# Designing a minibinder against Clostridium shikimate kinase

The target is shikimate kinase from Clostridium.

Target sequence: MLYVFMGPSCSGKSSTAKELKKLTDVQIYTGKDYLRMAKDESSAWGIFEEKLKEASSSKDLNSQSIVYIISEKKEISKLKLIDAITINFTADAEIIKSRFAQRMNGVLPKPVENMIEKQLTEWKDINAKLHVDTSNNNAKGIAQKVYDLALME

Starting binder: LMEYFEKALEILRKIARGEDYTKEEIIELMEYIKRVMRESFDNPEEIEKHPQLAKFLEFVSDEEVVVFYLLELVEDDKESAKELAQFILSQFE

Structure prediction before any mutation:
């Protein structure tokens, strides 16, 4: 099974992926993790794309399943021909900023604040099978929803 | 591995100090960061020997979007790029 978690930084994607890994056997990849697969970026993507296609074609939730976490809208185009359970994550801007600051010992640089606002705008209209707001929900509850959705496929 | 990391730091420090840099240097920074990420998988012992490299790889893994956002800012808003580069460096000094 292929899951694609998308949305702004600090929108709860990684926390939910960790909770989903407790429910089903998944490998979690984030952003440019695929670069480690070969010496050349094009070849590295080719290897990773094959892994994504294998996961996408499997109906067994506990065999070759992948969660691919993306925070850059540009990465969607690379996945255009790959069927996946897509989840678009969001939260209130002030909650995302607070989460970032907490991870960085209370530091929120103005450029990062601006980046977060830009990401919220960019991700707002991106379609997915499931849209989740993590402002008031916990990662366990959202992971259970994702797991239940995958069982219906 | 260490050669590319040191070259990436050199360019990142230029940005953080508000010094002049070229488009070629920004392309190199992007490629050096990617090369460090790629080679780190094959060289776990070198990462253990170099705490600054270990912290850098942890930051890039956790905050990849922040690092690559810097590469966009250097074209559009050099003052913001300077501030962001200072923040990034502070995470693994």
């Amino acid at each position: 099974m292929l899951y694609v978690f998308m949305g702004p930084s600090c929108s709860g994607k990684s926390s939910t992926a960790k909770e989903l890994k407790k429910l089903t056997d998944v490998q979690i990849y984030t952003g440019k993790d695929y670069l480690r697969m070969a010496k050349d970026e094009s070849s590295a993507w080719g290897i990773f794309e094959e892994k994504l296609k294998e996961a996408s074609s499997s109906k067994d939730l506990n065999s070759q399943s992948i969660v691919y976490i993306i925070s850059e809208k540009k990465e969607i185009s690379k996945l255009k021909l790959i069927d996946a359970i897509t989840i678009n994550f969001t939260a209130d801007a002030e909650i995302i900023k607070s989460r970032f600051a907490q991870r960085m010992n209370g530091v929120l640089p103005k450029p990062v604040e601006n980046m977060i606002e830009k990401q919220l705008t960019e991700w707002k209209d991106i379609n997915a099978k499931l849209h989740v707001d993590t402002s008031n929900n916990n990662a366990k509850g959202i992971a259970q929803k994702v797991y239940d959705l995958a069982l219906m496929e | 591995l260490m050669e590319y990391f040191e070259k990436a730091l050199e360019i990142l420090r230029k940005i953080a100090r508000g010094e002049d840099y070229t488009k070629e240097e920004i392309i190199e920074l992007m490629e050096y960061i990617k090369r460090v990420m790629r080679e780190s998988f094959d060289n776990p012992e070198e990462i253990e020997k170099h705490p600054q490299l270990a912290k850098f790889l942890e930051f890039v893994s956790d905050e990849e979007v922040v690092v690559f956002y810097l590469l966009e800012l250097v074209e559009d808003d050099k003052e913001s790029a300077k501030e962001l580069a200072q923040f990034i460096l502070s995470q693994f000094e």

No experiment stands behind the structures or binding outcomes here; all are computed predictions.

## 1. Binder positions 34, 59 and 84

Introduced into the starting design, our first template, p.Lys34Glu + p.Phe59Ala + p.Leu84Ile produces a large predicted loss in binding. Lys34, on helix 2, forms a salt bridge with the target's Glu41, whereas Glu34 puts like charges together. On helix 4, Ala59 gives up the phenylalanine's contact with target Met104. Ile84 still meets target Pro111, so charge repulsion and lost hydrophobic packing are the likelier causes.

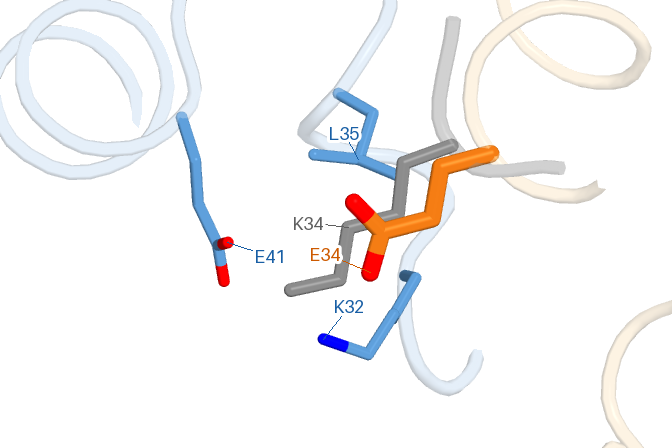
The p.Lys34Glu change near target Lys32, Leu35 and Glu41, with the old side chain gray, the new one orange and target residues blue. Here and below, any dashes link polar atoms that lie close in one sampled model; the text goes by what most predictions agree on, which may be fewer bonds.

## 2. Binder positions 84 and 87

After p.Leu84Arg + p.Phe87Tyr, predicted binding deteriorates sharply. In the template, these helix 6 residues cover a greasy patch: Leu84 rests on the target's Pro111, and Phe87 on its Phe100, Met104, Val107 and Pro109. The variant cannot be placed reliably on the target, so its contacts are unknown. An added charge and hydroxyl may suit this nonpolar surface poorly.

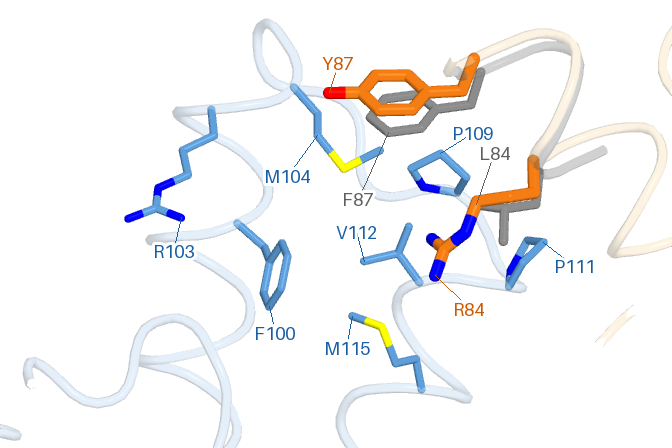
The p.Phe87Tyr and p.Leu84Arg changes near target Phe100, Met104, Pro109 and Pro111.

## 3. Binder positions 65 and 91

The p.Val65Asp + p.Gln91Arg variant is predicted to bind better and becomes the template. Val65, on helix 5, touches the target's Ser71 and Met115. Asp65 keeps the Met115 contact and adds a hydrogen bond to target Gln119, which valine's side chain cannot do. Position 91 only grazes the target before and after, so the new bond is the more plausible explanation.

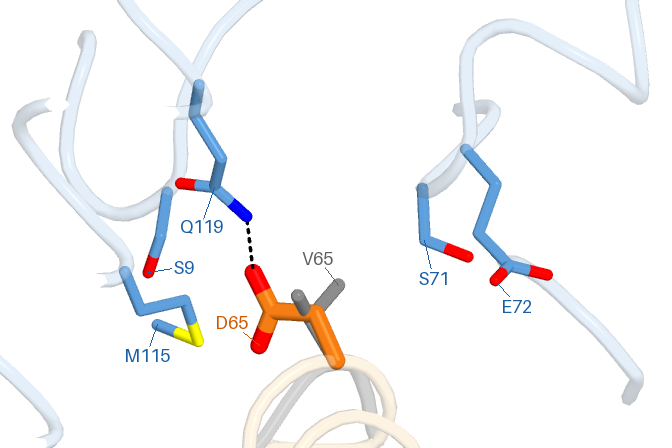
The p.Val65Asp change near target Ser71, Met115 and Gln119.

## 4. Binder positions 64 and 83

What p.Glu64Leu + p.Glu83Leu produces is much weaker predicted binding. Glu64, on helix 5, lies against the target's Gly31 and Lys32 and hydrogen bonds to the Lys32 backbone and Ser71. Leu64 retains only the Lys32 packing. Leu83 meets target Pro111 as the glutamate does, though its neighbor Leu84 loses that contact. The lost hydrogen bonds probably outweigh any relief from removing a negative charge near target Glu75.

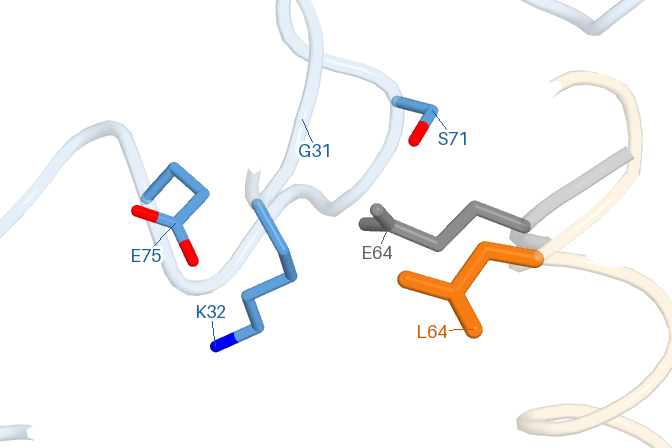
The p.Glu64Leu change near target Gly31, Lys32, Ser71 and Glu75.

## 5. Binder positions 34, 38 and 59

In the computed comparison, p.Lys34Arg + p.Arg38Lys + p.Phe59Tyr weakens binding greatly. Arg34 keeps the charge but makes no lasting contact, forfeiting the salt bridge to the target's Glu41. Lys38 still hydrogen bonds to the target backbone at Lys39 but loses the arginine's packing against Leu35. Tyr59 only brushes target Met104. Side-chain shape seems to matter even when the chemistry is similar.

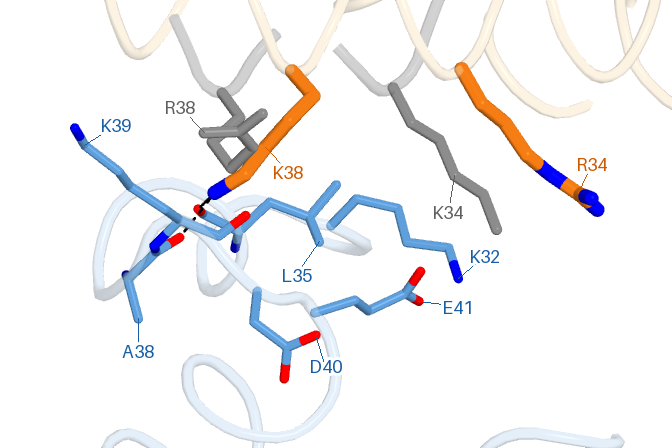
The p.Arg38Lys and p.Lys34Arg changes near target Leu35, Lys39 and Glu41.

## 6. Binder positions 63, 84 and 91

Introduced into the template, p.Glu63Lys + p.Leu84Lys + p.Arg91Met produces a steep drop in predicted binding. No dependable bound arrangement emerges, so only the old contacts can guide us. Glu63, in the loop before helix 5, pairs with the target's Arg103, which would likely repel a lysine. Lys84 also puts a charge where leucine covers target Pro111.

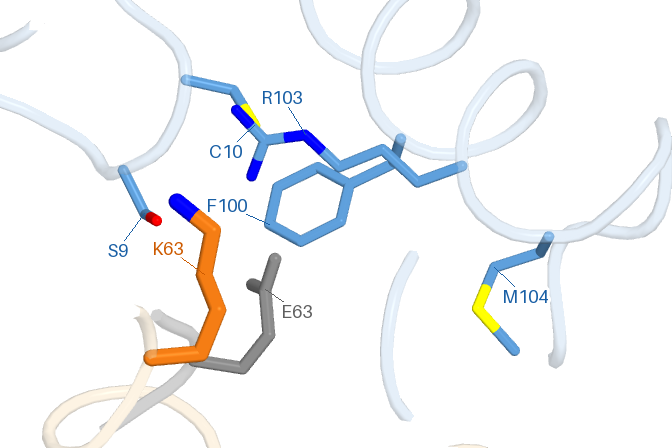
The p.Glu63Lys change near target Phe100, Arg103 and Met104.

## 7. Binder positions 41, 64 and 91

With p.Phe41Tyr + p.Glu64Asp + p.Arg91Leu, modelled binding deteriorates. Tyr41 preserves the ring's contact with the target's Arg36, and Leu91 gains packing on its Met104. Asp64, one carbon shorter than glutamate, still bonds to target Ser71 but loses Gly31 and Lys32, backbone hydrogen bond included. That shorter reach is the likeliest cost.

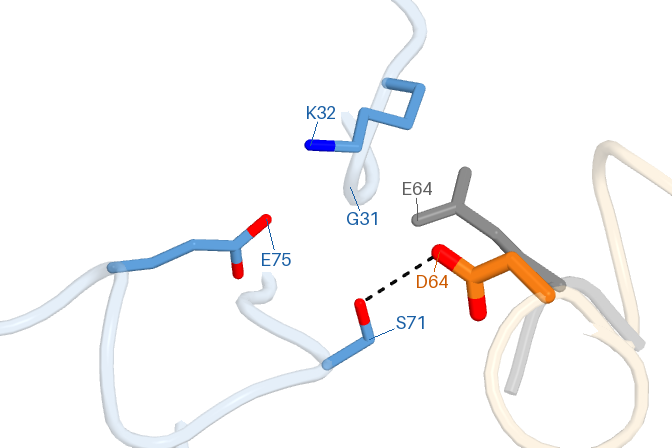
The p.Glu64Asp change near target Gly31, Lys32 and Ser71.

## 8. Binder positions 63 and 65

The p.Glu63Asp + p.Asp65Trp variant is predicted to bind far worse and is dropped. Asp63 maintains the salt bridge to the target's Arg103. Trp65 reaches target Ser9 and Phe100 but surrenders the Gln119 hydrogen bond. Meanwhile binder Val66 loses target Phe100 and Met115, and binder Leu84 loses Pro111, suggesting that the bulky ring displaces existing packing.

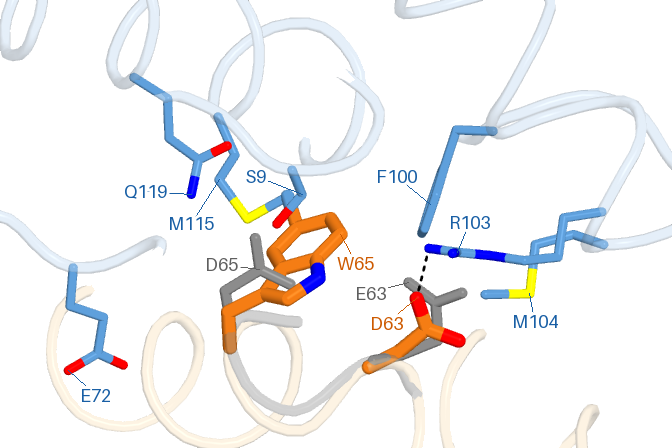
The p.Asp65Trp and p.Glu63Asp changes near target Ser9, Phe100, Arg103, Met115 and Gln119.

## 9. Binder positions 39, 44 and 80

What p.Glu39Asp + p.Pro44Ala + p.Ser80Gln produces is tighter predicted binding, and all three changes enter the template. On helix 6, Gln80 keeps the serine's contact with the target's Pro111, and its longer amide side chain adds a hydrogen bond to Asn114. That is a plausible source of the gain. Positions 39 and 44 make no persistent target contact in either form, though they could act indirectly.

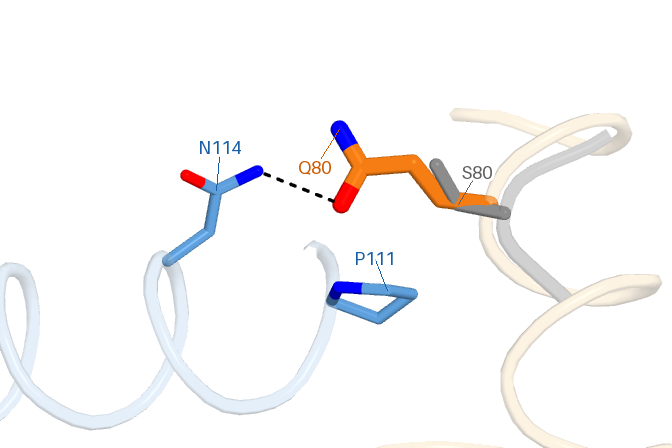
The p.Ser80Gln change beside target Pro111 and Asn114.

## 10. Binder positions 50 and 79

According to the calculations, p.His50Asn + p.Glu79Ala leaves binding about the same. Neither loop position 50 nor helix 6 position 79 engages the target consistently, before or after, which fits the result. The template stays.

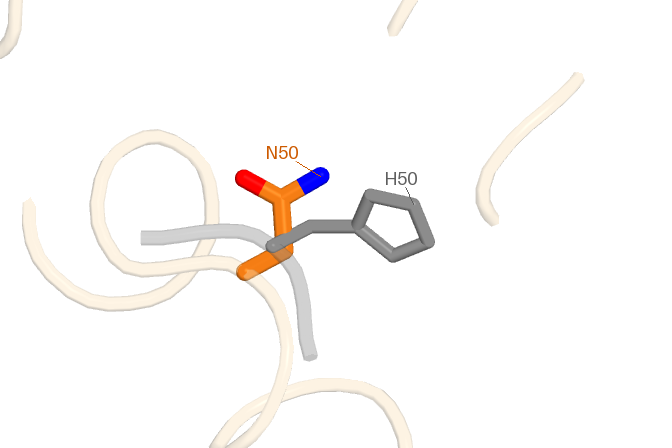
The p.His50Asn change, with no target residue close enough to draw.

## 11. Binder positions 34, 38 and 64

Added to the template, p.Lys34Arg + p.Arg38Ala + p.Glu64Phe produces a predicted loss in binding. This time Arg34 touches the target's Leu35 and Glu41 and bonds to the Lys39 backbone, but again forms no salt bridge. Ala38 is too short to replace the arginine's packing and hydrogen bond. Phe64 leans on target Lys32 without bonding to its backbone. New contacts elsewhere apparently fail to compensate.

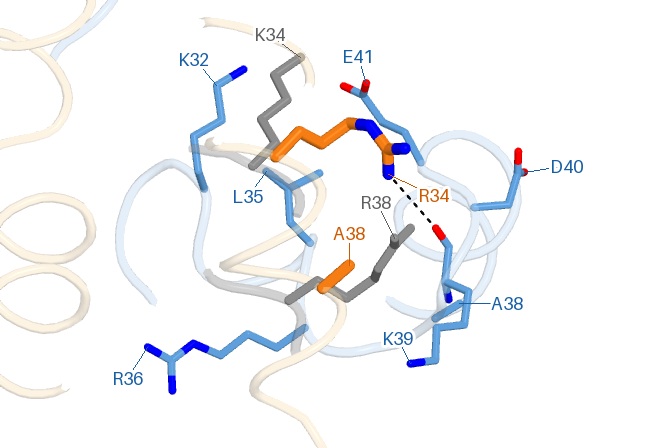
The p.Lys34Arg and p.Arg38Ala changes near target Leu35, Lys39 and Glu41.

## 12. Binder positions 72 and 83

Predicted binding after p.Glu72Asp + p.Glu83Val remains comparable, and the template is unchanged. Shortening Glu72, on helix 5, removes a salt bridge to the target's Lys118, while Val83 takes over the glutamate's contact with target Pro111. Either that bridge contributes little or the two changes offset each other.

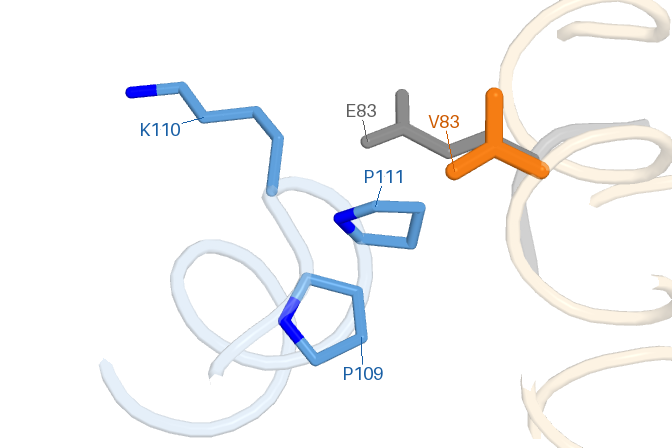
The p.Glu83Val change near target Pro109, Lys110 and Pro111.

## 13. Binder positions 41, 42 and 62

The p.Phe41Glu + p.Asp42Glu + p.Asp62Arg variant shows no real predicted gain or loss and is set aside. Glu41, on binder helix 2, still lies against the target's Arg36 and adds a salt bridge, perhaps an even trade for the aromatic ring. Position 42 stays out of steady contact, and position 62 only skims target Arg103 with either charge.

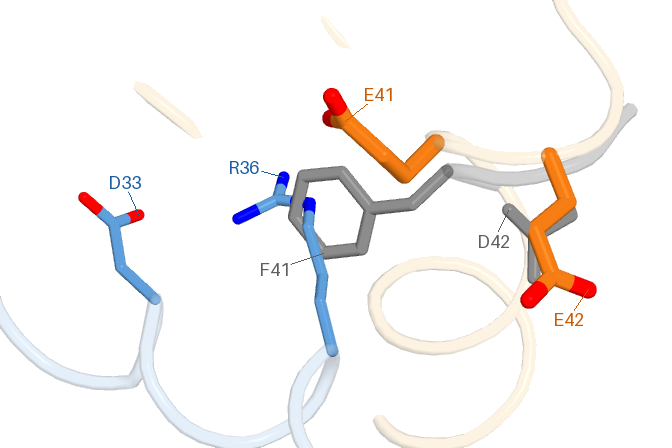
The p.Phe41Glu and p.Asp42Glu changes near target Asp33 and Arg36.

## 14. Binder positions 41 and 91

What p.Phe41Tyr + p.Arg91Lys produces is essentially unaltered predicted binding, so the template stands. Tyr41 keeps the contact with the target's Arg36 and adds a hydrogen bond to Asp33. Lys91 settles against target Met104, which arginine only grazes. The contacts do not explain why these additions bring no gain.

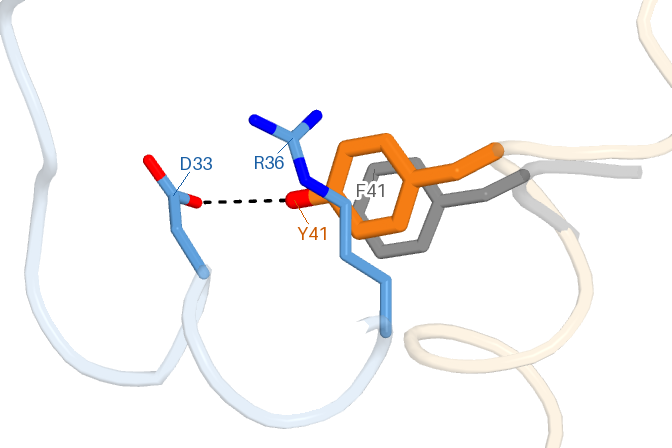
The p.Phe41Tyr change beside target Asp33 and Arg36.

## 15. Binder positions 38 and 63

In the modelling, p.Arg38Trp + p.Glu63Asp weakens binding. Trp38 spreads over the target's Leu35, Lys39, Asp40 and Glu41 and makes backbone hydrogen bonds, but binder Lys34 loses its packing on target Lys32 and Glu41. Asp63 holds the bridge to target Arg103 while losing Met104. The broader footprint seems not to repay what is lost.

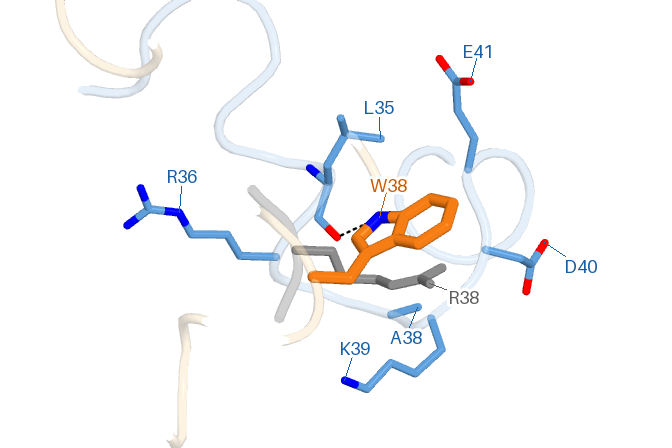
The p.Arg38Trp change near target Leu35, Lys39, Asp40 and Glu41.

## 16. Binder positions 34, 38 and 65

Introduced into the template, p.Lys34Gln + p.Arg38Glu + p.Asp65Thr lowers predicted binding. Gln34 offers the target's Glu41 a hydrogen bond in place of a salt bridge. Glu38 hardly engages, perhaps because target Asp40 and Glu41 share its charge. Thr65 bonds to target Ser9 and Gln119 but leaves Met115, and binder Phe59 and Glu64 also lose packing, so the cost may be widely spread.

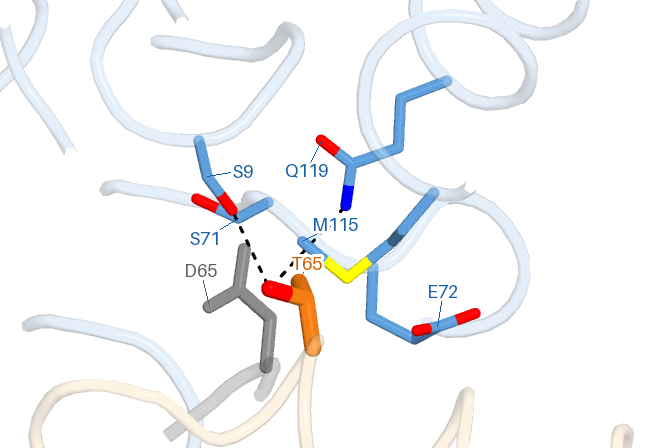
The p.Asp65Thr change near target Ser9, Ser71, Met115 and Gln119.

## 17. Binder positions 66, 83 and 84

After p.Val66Ile + p.Glu83Trp + p.Leu84Trp, computed binding deteriorates severely. Ile66 trades the target's Met115 for Met104, Trp83 extends onto Pro109, and Trp84 exchanges Pro111 for Val112. The whole binder shifts, pulling Phe59 and Glu63 off target Met104 and Lys34 off target Glu41. The added bulk probably does not fit the original arrangement.

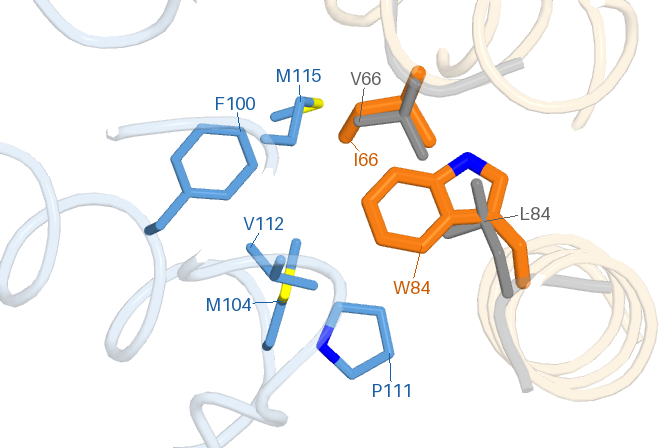
The p.Val66Ile and p.Leu84Trp changes near target Phe100, Met104, Pro111, Val112 and Met115.

## 18. Binder positions 63, 80 and 83

The p.Glu63Phe + p.Gln80Trp + p.Glu83Trp variant is predicted to bind much worse and is discarded. Phe63 touches the target's Arg103 but cannot form a salt bridge, and Trp80 loses the hydrogen bond to its Asn114. The two tryptophans cover hydrophobic target residues from Met104 to Val112, yet the binder moves again, and Lys34, Phe59 and Glu64 each lose a contact. Local packing appears to come at the expense of overall fit.

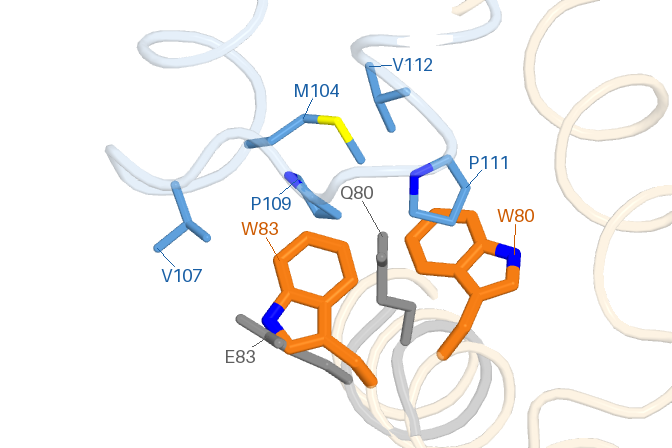
The p.Gln80Trp and p.Glu83Trp changes near target Met104, Val107, Pro109, Pro111 and Val112, with the old binder overlaid on the new pose.

## The best design and what the target wants

The best design comes from step 9 and carries p.Glu39Asp + p.Pro44Ala + p.Val65Asp + p.Ser80Gln + p.Gln91Arg. It is predicted to bind better than the starting design, with a confidently modelled interface.

Final binder: LMEYFEKALEILRKIARGEDYTKEEIIELMEYIKRVMRDSFDNAEEIEKHPQLAKFLEFVSDEEDVVFYLLELVEDDKEQAKELAQFILSRFE

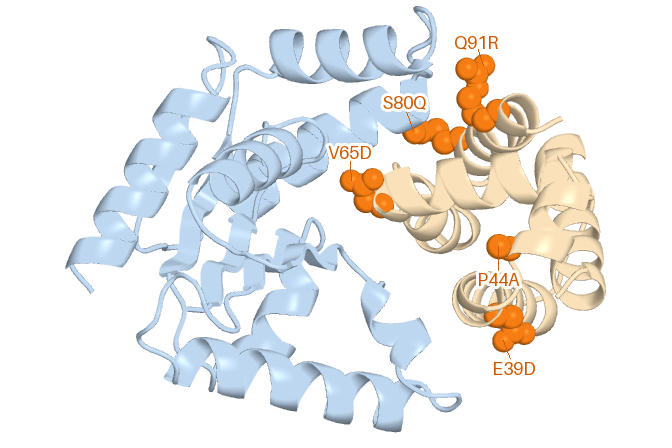
The whole final complex, with the target pale blue, the binder pale orange and side chains that differ from the start as orange spheres.

Because every step combines changes, preferences at single positions are inferences. The predictions favor a close-fitting nonpolar core: binder Phe59, Val66, Tyr69, Leu84 and Phe87 against the target's Phe100, Met104, Val107, Pro109, Pro111, Val112 and Met115.

Around that core, they favor polar side chains of the right length. Binder Lys34 pairs with target Glu41, Arg38 bonds to the backbone of target Lys39, Glu63 pairs with target Arg103, and Glu64 bonds to the backbone of target Lys32. Both gains coincide with a new hydrogen bond that preserves nearby packing: binder Asp65 to target Gln119, and binder Gln80 to target Asn114.

Binder positions 41, 42, 50, 62, 72, 79, 83 and 91 accept at least some changes with little predicted effect. The predictions argue against reversing charge at 34, 38 or 63, shortening Glu64 or making it nonpolar, placing a charge at 84, and crowding the interface with tryptophans.